Researcher: The target is a GFA family protein from Xanthomonadaceae, with this sequence: MQANPTAATPLVATCHCGGTRIEVAVPPPELTACNCSFCSKRGGLWTYYPRDQVVVHATLHRASYSSDRMQHVHYHCARCGCSTHSDLLCSWTEDGPDFSQPRVCVNARLFDGLDLSALPVVELDGRNEW

The starting minibinder is: NYERPIAALKDFLGRLSEEQRKEFFSIFKQVLKENQERLLKELGIPPVDYLGLSDEEVMEVAREVAKNSKKVLVRLMRRAVHWMDYGGPQ

In silico complex, binder last:
């Protein structure tokens, strides 16, 4: 993949009905596939960005499922059902959760024009490890 | 080295309400019990009545786990947090 070093066109993710529109500053460098019950049932293929690299424009039908303890918020489109994105308060590191590094998680299946098969996939075994 | 994951655990606990901390410790004791035969035994941590431990005794176990493997402590923490968020097994 070639990037234009003087200009970058934001990559756009949309849900099926168009009610959620998300722009990211750079294409995802990798995708994350987690097999835990929650991720499996959401059907997502995740990519993670610092908050300042993601703009969520349209949220016409946005609904949420909240983790009150971690205060993570997982969004979906209530009209078309797509799992769209999550606001995450921390990143997990080798030393545990790091709350100085919040993230936005985007369902990469929603990116318009992105060839997912061309990206490396990190497999997380959440079913057996957490 | 093992102080970093303990500091992360303490930071996490400090973000919880008193009620949430009680819930977390109840869950973390269950996570310790679940992993007694697989992970804790391999680290040389003896089988005890994990469910009967005080919160401070749980923190001592967490320190002992981290001294032997910070990776195992982080894995146990991640399990407990996921349980607390979503109500049990994956």
């Amino acid at each position: 993949m070639q990037a234009n070093p003087t200009a970058a066109t934001p990559l756009v993710a949309t849900c099926h009905c168009g009610g959620t529109r998300i722009e990211v500053a750079v294409p995802p460098p990798e995708l994350t596939a987690c097999n835990c019950s929650f991720c499996s049932k959401r059907g997502g293929l995740w990519t993670y960005y610092p908050r300042d690299q993601v703009v969520v424009h349209a949220t016409l039908h946005r609904a949420s499922y909240s983790s009150d303890r971690m205060q993570h918020v997982h969004y979906h489109c209530a009209r078309c059902g797509c799992s769209t994105h999550s606001d995450l308060l921390c990143s997990w590191t080798e030393d545990g959760p790091d709350f100085s590094q919040p993230r936005v998680c985007v369902n990469a299946r929603l990116f318009d024009g992105l060839d997912l098969s061309a990206l490396p996939v990190v497999e997380l075994d959440g079913r057996n490890e957490w | 080295n093992y102080e970093r994951p303990i500091a992360a655990l303490k930071d996490f606990l400090g973000r919880l309400s008193e009620e949430q901390r009680k819930e977390f410790f109840s869950i973390f004791k269950q996570v310790l019990k679940e992993n007694q035969e697989r992970l804790l035994k391999e680290l040389g941590i003896p089988p005890v009545d994990y469910l009967g431990l005080s919160d401070e005794e749980v923190m001592e176990v967490a320190r002992e786990v981290a001294k032997n493997s910070k990776k195992v402590l982080v894995r146990l923490m991640r399990r407990a947090v996921h349980w607390m968020d979503y109500g049990g097994p994956q």

Modeller: All structures and outcomes here are computed predictions, assessed at the binding interface, and none is a measurement.

Researcher: The first design changes R to K at position 79, in the binder's fourth helix, where the arginine rests against the target's W130. What happens?

Modeller: The replacement is predicted to be neutral, so the starting design remains the incumbent. Lysine keeps the W130 contact, touches the target's E129 and hydrogen bonds to the backbone of N128, while the binder's R75 gains a salt bridge with E129. These additions bring no net gain, and either long, positive side chain seems to serve.

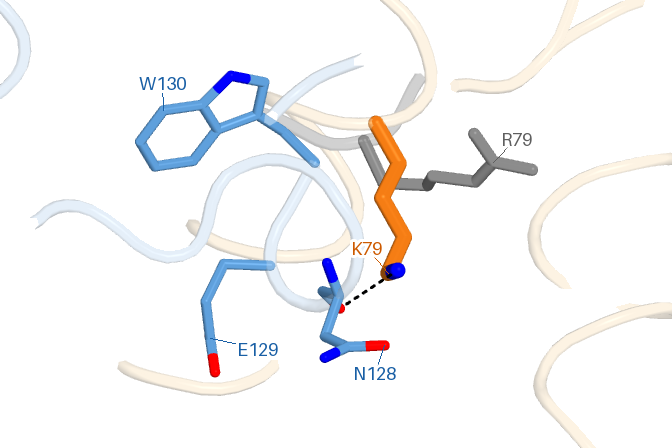
R to K at position 79 beside target N128, E129 and W130, with the old side chain gray, the new one orange and target residues blue. Here and below, any dashes link polar atoms that lie close in one sampled model; the text follows the consensus of the predictions, so the two can differ.

Researcher: What about M to F at position 84? That methionine, also in the fourth helix, lies against the target's R69.

Modeller: This design ranks better and becomes the incumbent, so F84 carries forward. The partner is still R69, but a flat, rigid ring probably offers the arginine a broader surface than flexible methionine does, perhaps with a cation–π attraction.

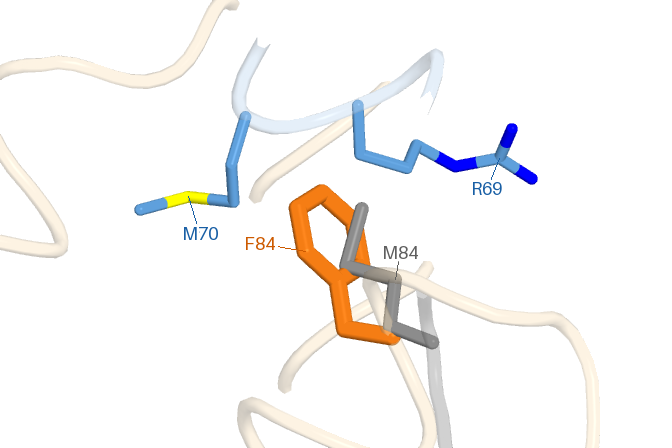
M to F at position 84, with target R69 and M70.

Researcher: Next door is D to E at position 85. The aspartate touches the target's S67 and M70.

Modeller: The ranking hardly moves, and D85 stays. Glutamate keeps M70, loses S67 and hydrogen bonds to the target's H72. The longer acid appears to trade one polar partner for another.

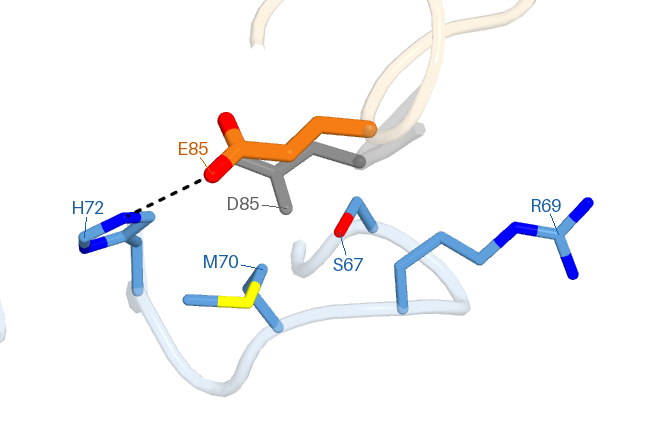
D to E at position 85, with target S67, R69, M70 and H72.

Researcher: How does R to K at position 78 fare? This fourth-helix arginine contacts the target's W92 and W130.

Modeller: It is predicted to weaken binding, so R78 is retained. Lysine still reaches both tryptophans, and the binder's Y86 gains contact with the target's F38. The likely difference is shape: arginine's flat guanidinium group can lie along an aromatic ring in a way that lysine's compact tip cannot.

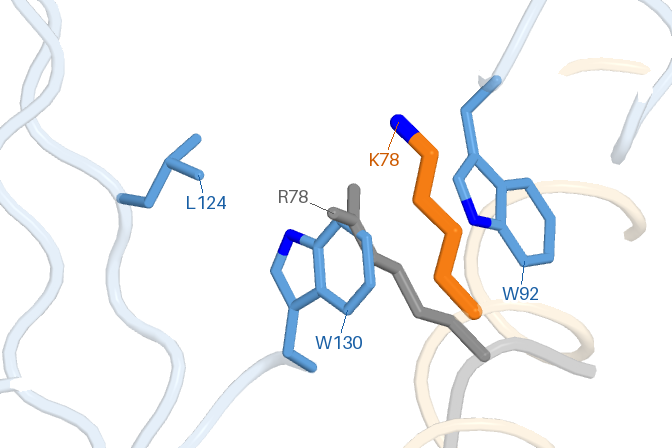
R to K at position 78, with target W92, L124 and W130.

Researcher: Suppose we change D to N at position 85, removing the charge beside the target's S67 and M70.

Modeller: The predicted effect is neutral, and the incumbent stands. Asparagine holds on to M70 but not S67. Neither the negative charge nor the serine contact seems essential.

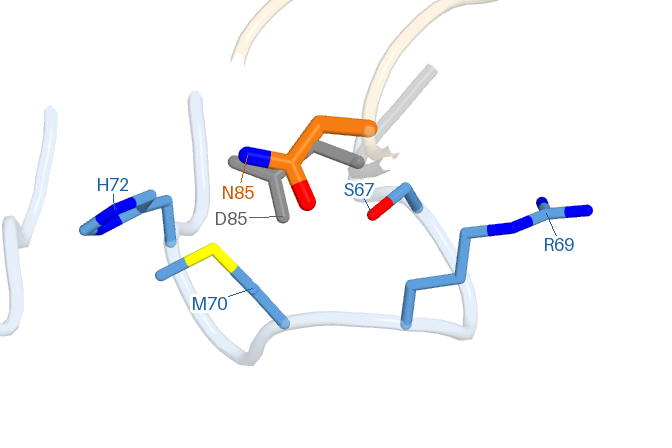
D to N at position 85, with target S67, R69, M70 and H72.

Researcher: In the binder's first helix, R4 leans on the target's D95. What does R to S at position 4 do?

Modeller: That is predicted to destabilize the complex, and the arginine stays. Serine only grazes D95, and the binder's K70 loses its salt bridge with the target's E94. A long, positive side chain probably suits this acidic loop and may help hold it in place for K70.

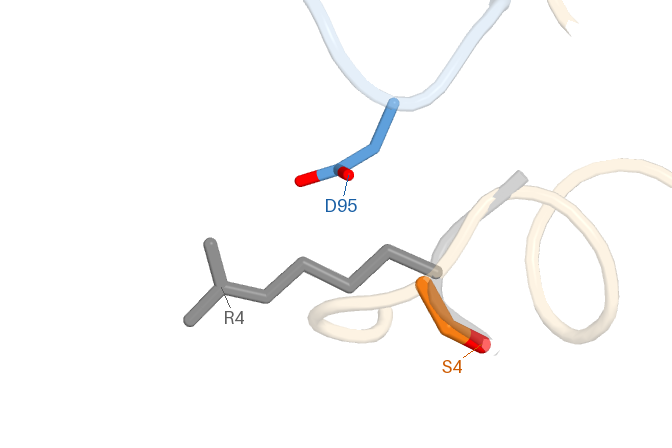
R to S at position 4, with target D95.

Researcher: Further along that helix comes R to V at position 15, where the arginine sits against the target's F99.

Modeller: The design ranks worse and is set aside. Valine still touches F99, and the binder's Y86 picks up the target's F38. A short, branched side chain may cover the ring less well than arginine, and it offers no positive charge to the aromatic face.

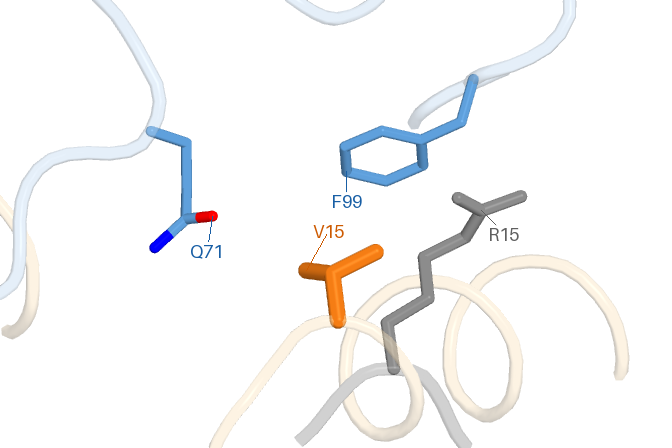
R to V at position 15, with target Q71 and F99.

Researcher: And L to Y at position 16? This leucine is in the loop after the first helix and has no consistent contact with the target.

Modeller: The replacement is predicted to strengthen binding, giving a new incumbent with both Y16 and F84. Tyrosine lies against the target's R69 and hydrogen bonds to its backbone. The binder's D85 also gains hydrogen bonds to the backbone of D68 and R69. The ring's reach and its hydroxyl plausibly let a previously idle position help secure this target loop.

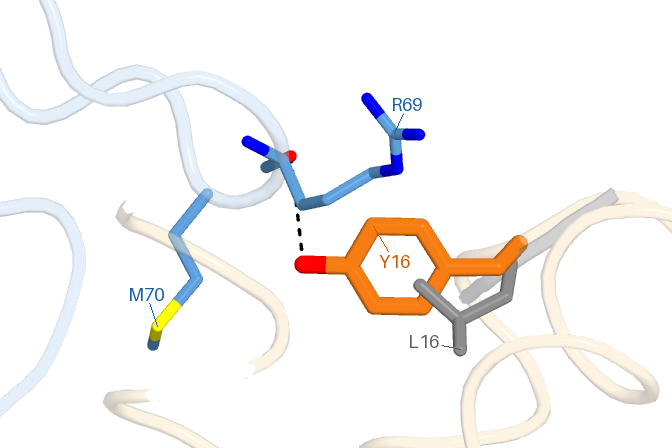
L to Y at position 16, with target R69 and M70.

Researcher: Now take F to Q at position 84, putting a polar amide where the ring meets the target's R69.

Modeller: This ranks far worse, so F84 remains. Glutamine finds no lasting partner, and the binder shifts on the target. Its D85 loses hydrogen bonds to S67 and the D68 backbone, while its I27 now meets R69 and its M77 meets W92. The ring apparently anchors this part of the interface, and the new contacts do not compensate.

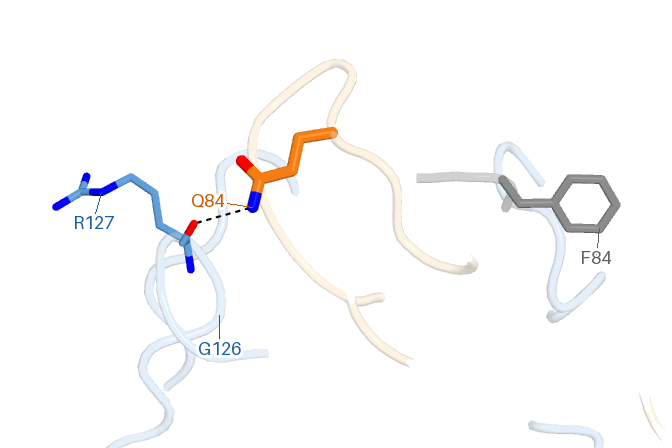
F to Q at position 84, with the earlier binder overlaid on the new pose and target G126 and R127 drawn.

Researcher: What of R to W at position 15, setting a large aromatic in arginine's place against the target's F99?

Modeller: It is predicted to impair binding, and R15 is kept. Tryptophan touches F99 too, so the contacts alone do not explain the loss. Since both a small and a large nonpolar side chain fall short, arginine's charge or flexibility may matter more than bulk.

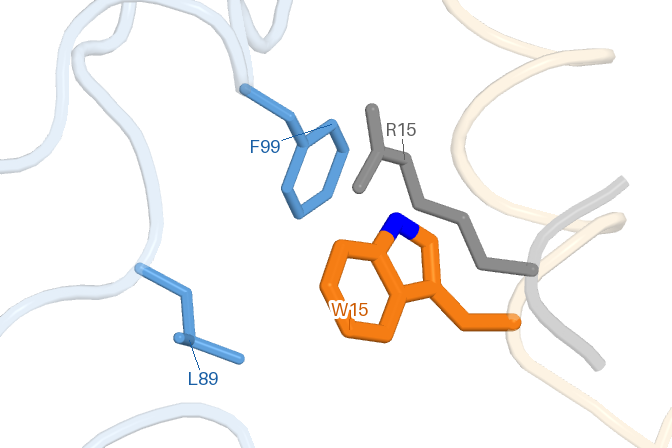
R to W at position 15, with target L89 and F99.

Researcher: Consider D to W at position 85. In the incumbent, the aspartate touches the target's M70 and hydrogen bonds to S67 and the backbone from D68 to M70.

Modeller: The two rank about level, so the incumbent is unchanged. Tryptophan keeps a hydrogen bond to the R69 backbone and spreads over R69, M70 and H72. The binder's Y16 gains a hydrogen bond to the target's Q71. Meanwhile, the binder's F12 and V81 lose M70, and its Y86 moves from S67 to M70. The target loop seems to accommodate the bulk, with gains offsetting losses.

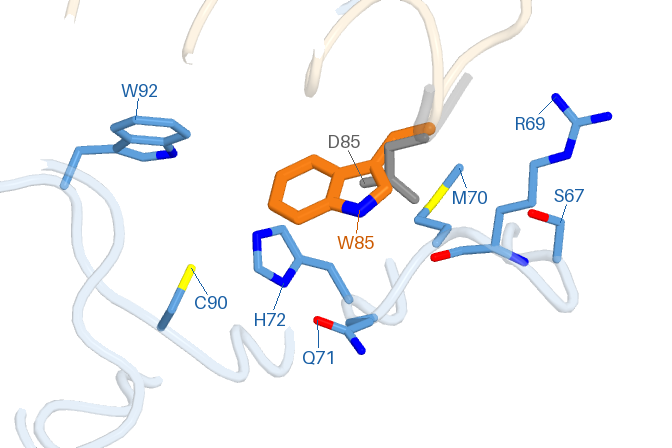
D to W at position 85, with target S67, R69, M70, Q71, H72, C90 and W92.

Researcher: And D to T at position 85, a small hydroxyl side chain facing that same stretch from S67 to M70?

Modeller: Predicted binding is essentially unchanged, and D85 stays. Threonine touches M70 and hydrogen bonds to the target's Q71, as the binder's Y16 now does too. The binder's F12 moves from M70 to Q71 and M77 gains W92, while V81 loses M70 and Y86 loses S67. Aspartate's hydrogen bond network looks impressive, yet it appears to be just one of several equivalent arrangements.

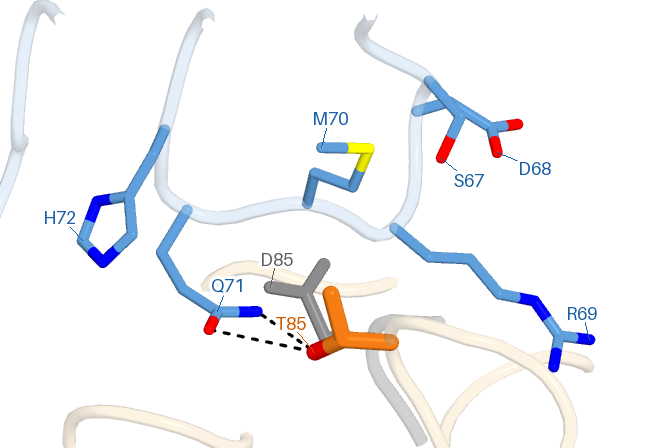
D to T at position 85, with target S67 through H72.

Researcher: How about R to F at position 15, exchanging the arginine beside the target's F99 for a matching ring?

Modeller: The prediction is deleterious, leaving R15 in place. Phenylalanine keeps the F99 contact, as valine and tryptophan do. All of them lack arginine's positive charge, which suggests a cation–π interaction or a broader attraction to this acidic part of the target.

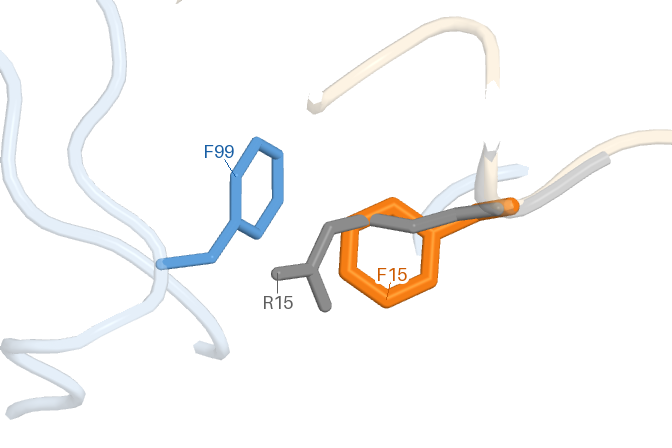
R to F at position 15, with target F99.

Researcher: What happens with F to M at position 84? That returns the starting residue to the spot against the target's R69, now with Y16 present.

Modeller: It is predicted to weaken binding greatly, so F84 is retained. Methionine still touches R69 and makes a backbone hydrogen bond to it, but the binder's D85 loses its bonds to the D68 and R69 backbone. New contacts from the binder's F12 to P97 and M77 to W92 do not make up the difference. Because D85 itself is replaceable, its lost bonds are probably a symptom of a poorly seated loop. The penalty exceeds the earlier gain from phenylalanine, hinting that Y16 and F84 work together around R69.

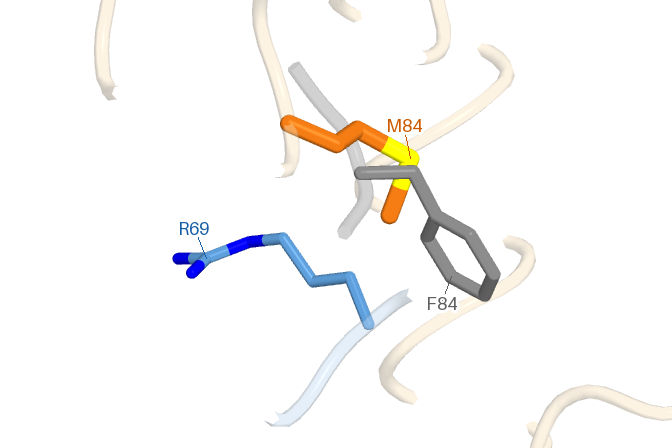
F to M at position 84, with target R69.

Researcher: In the fourth helix, H82 rests on the target's W130. What does H to F at position 82 give?

Modeller: It is predicted to be neutral, and the histidine stays. Phenylalanine keeps W130 and also reaches the target's C36. Either ring seems adequate, with no evident reward for the extra contact.

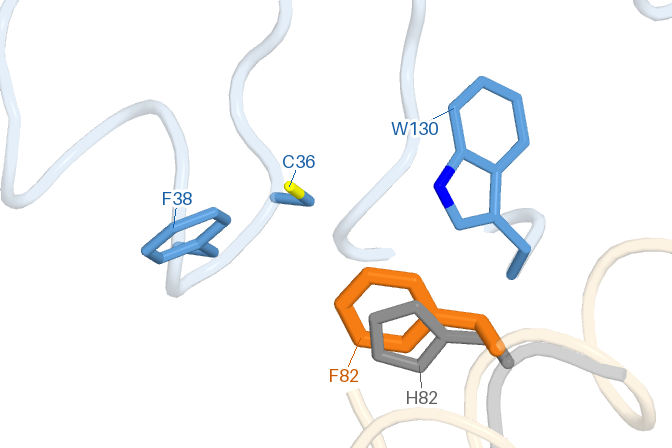
H to F at position 82, with target C36, F38 and W130.

Researcher: And D to L at position 11? This first-helix aspartate only brushes the target's F99.

Modeller: The design ranks alongside the incumbent and does not displace it. Leucine makes no persistent target contact, so the position is probably too peripheral for added hydrophobicity to help.

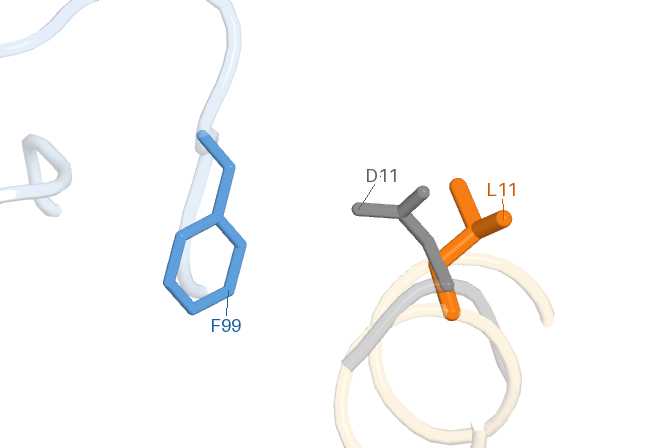
D to L at position 11, with target F99.

Researcher: Which design is best overall?

Modeller: The one combining M to F at position 84 with L to Y at position 16. It ranks far better than the start, and its interface is predicted with confidence. Its sequence is: NYERPIAALKDFLGRYSEEQRKEFFSIFKQVLKENQERLLKELGIPPVDYLGLSDEEVMEVAREVAKNSKKVLVRLMRRAVHWFDYGGPQ

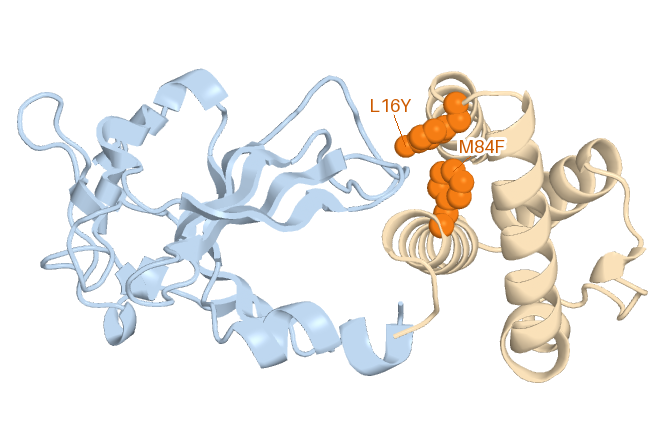
The final complex, with the target pale blue, the binder pale orange and side chains that differ from the start as orange spheres.

Researcher: What does this target want from a binder?

Modeller: The predictions favor aromatic rings around the target's R69: phenylalanine at binder position 84 and tyrosine at 16, whose hydroxyl can bond to the backbone. They also favor arginine at binder positions 78, against W92 and W130; 15, against F99; and 4, beside D95.

Other binder residues support the modelled interface but are untested by replacement. E23 and K70 form salt bridges to the target's R69 and its E94 and D95, respectively. F12, V74 and V81 cover the nonpolar surface around M70, W92 and F99, and Y86 hydrogen bonds to H74. Binder positions 11, 79, 82 and especially 85 tolerate the replacements tried, without benefit.

The predictions argue most strongly against giving up the ring at 84. They also disfavor nonpolar side chains at 15, serine at 4 and even the conservative lysine at 78. On this target, the kind of side chain making a contact appears to matter more than simply adding contacts.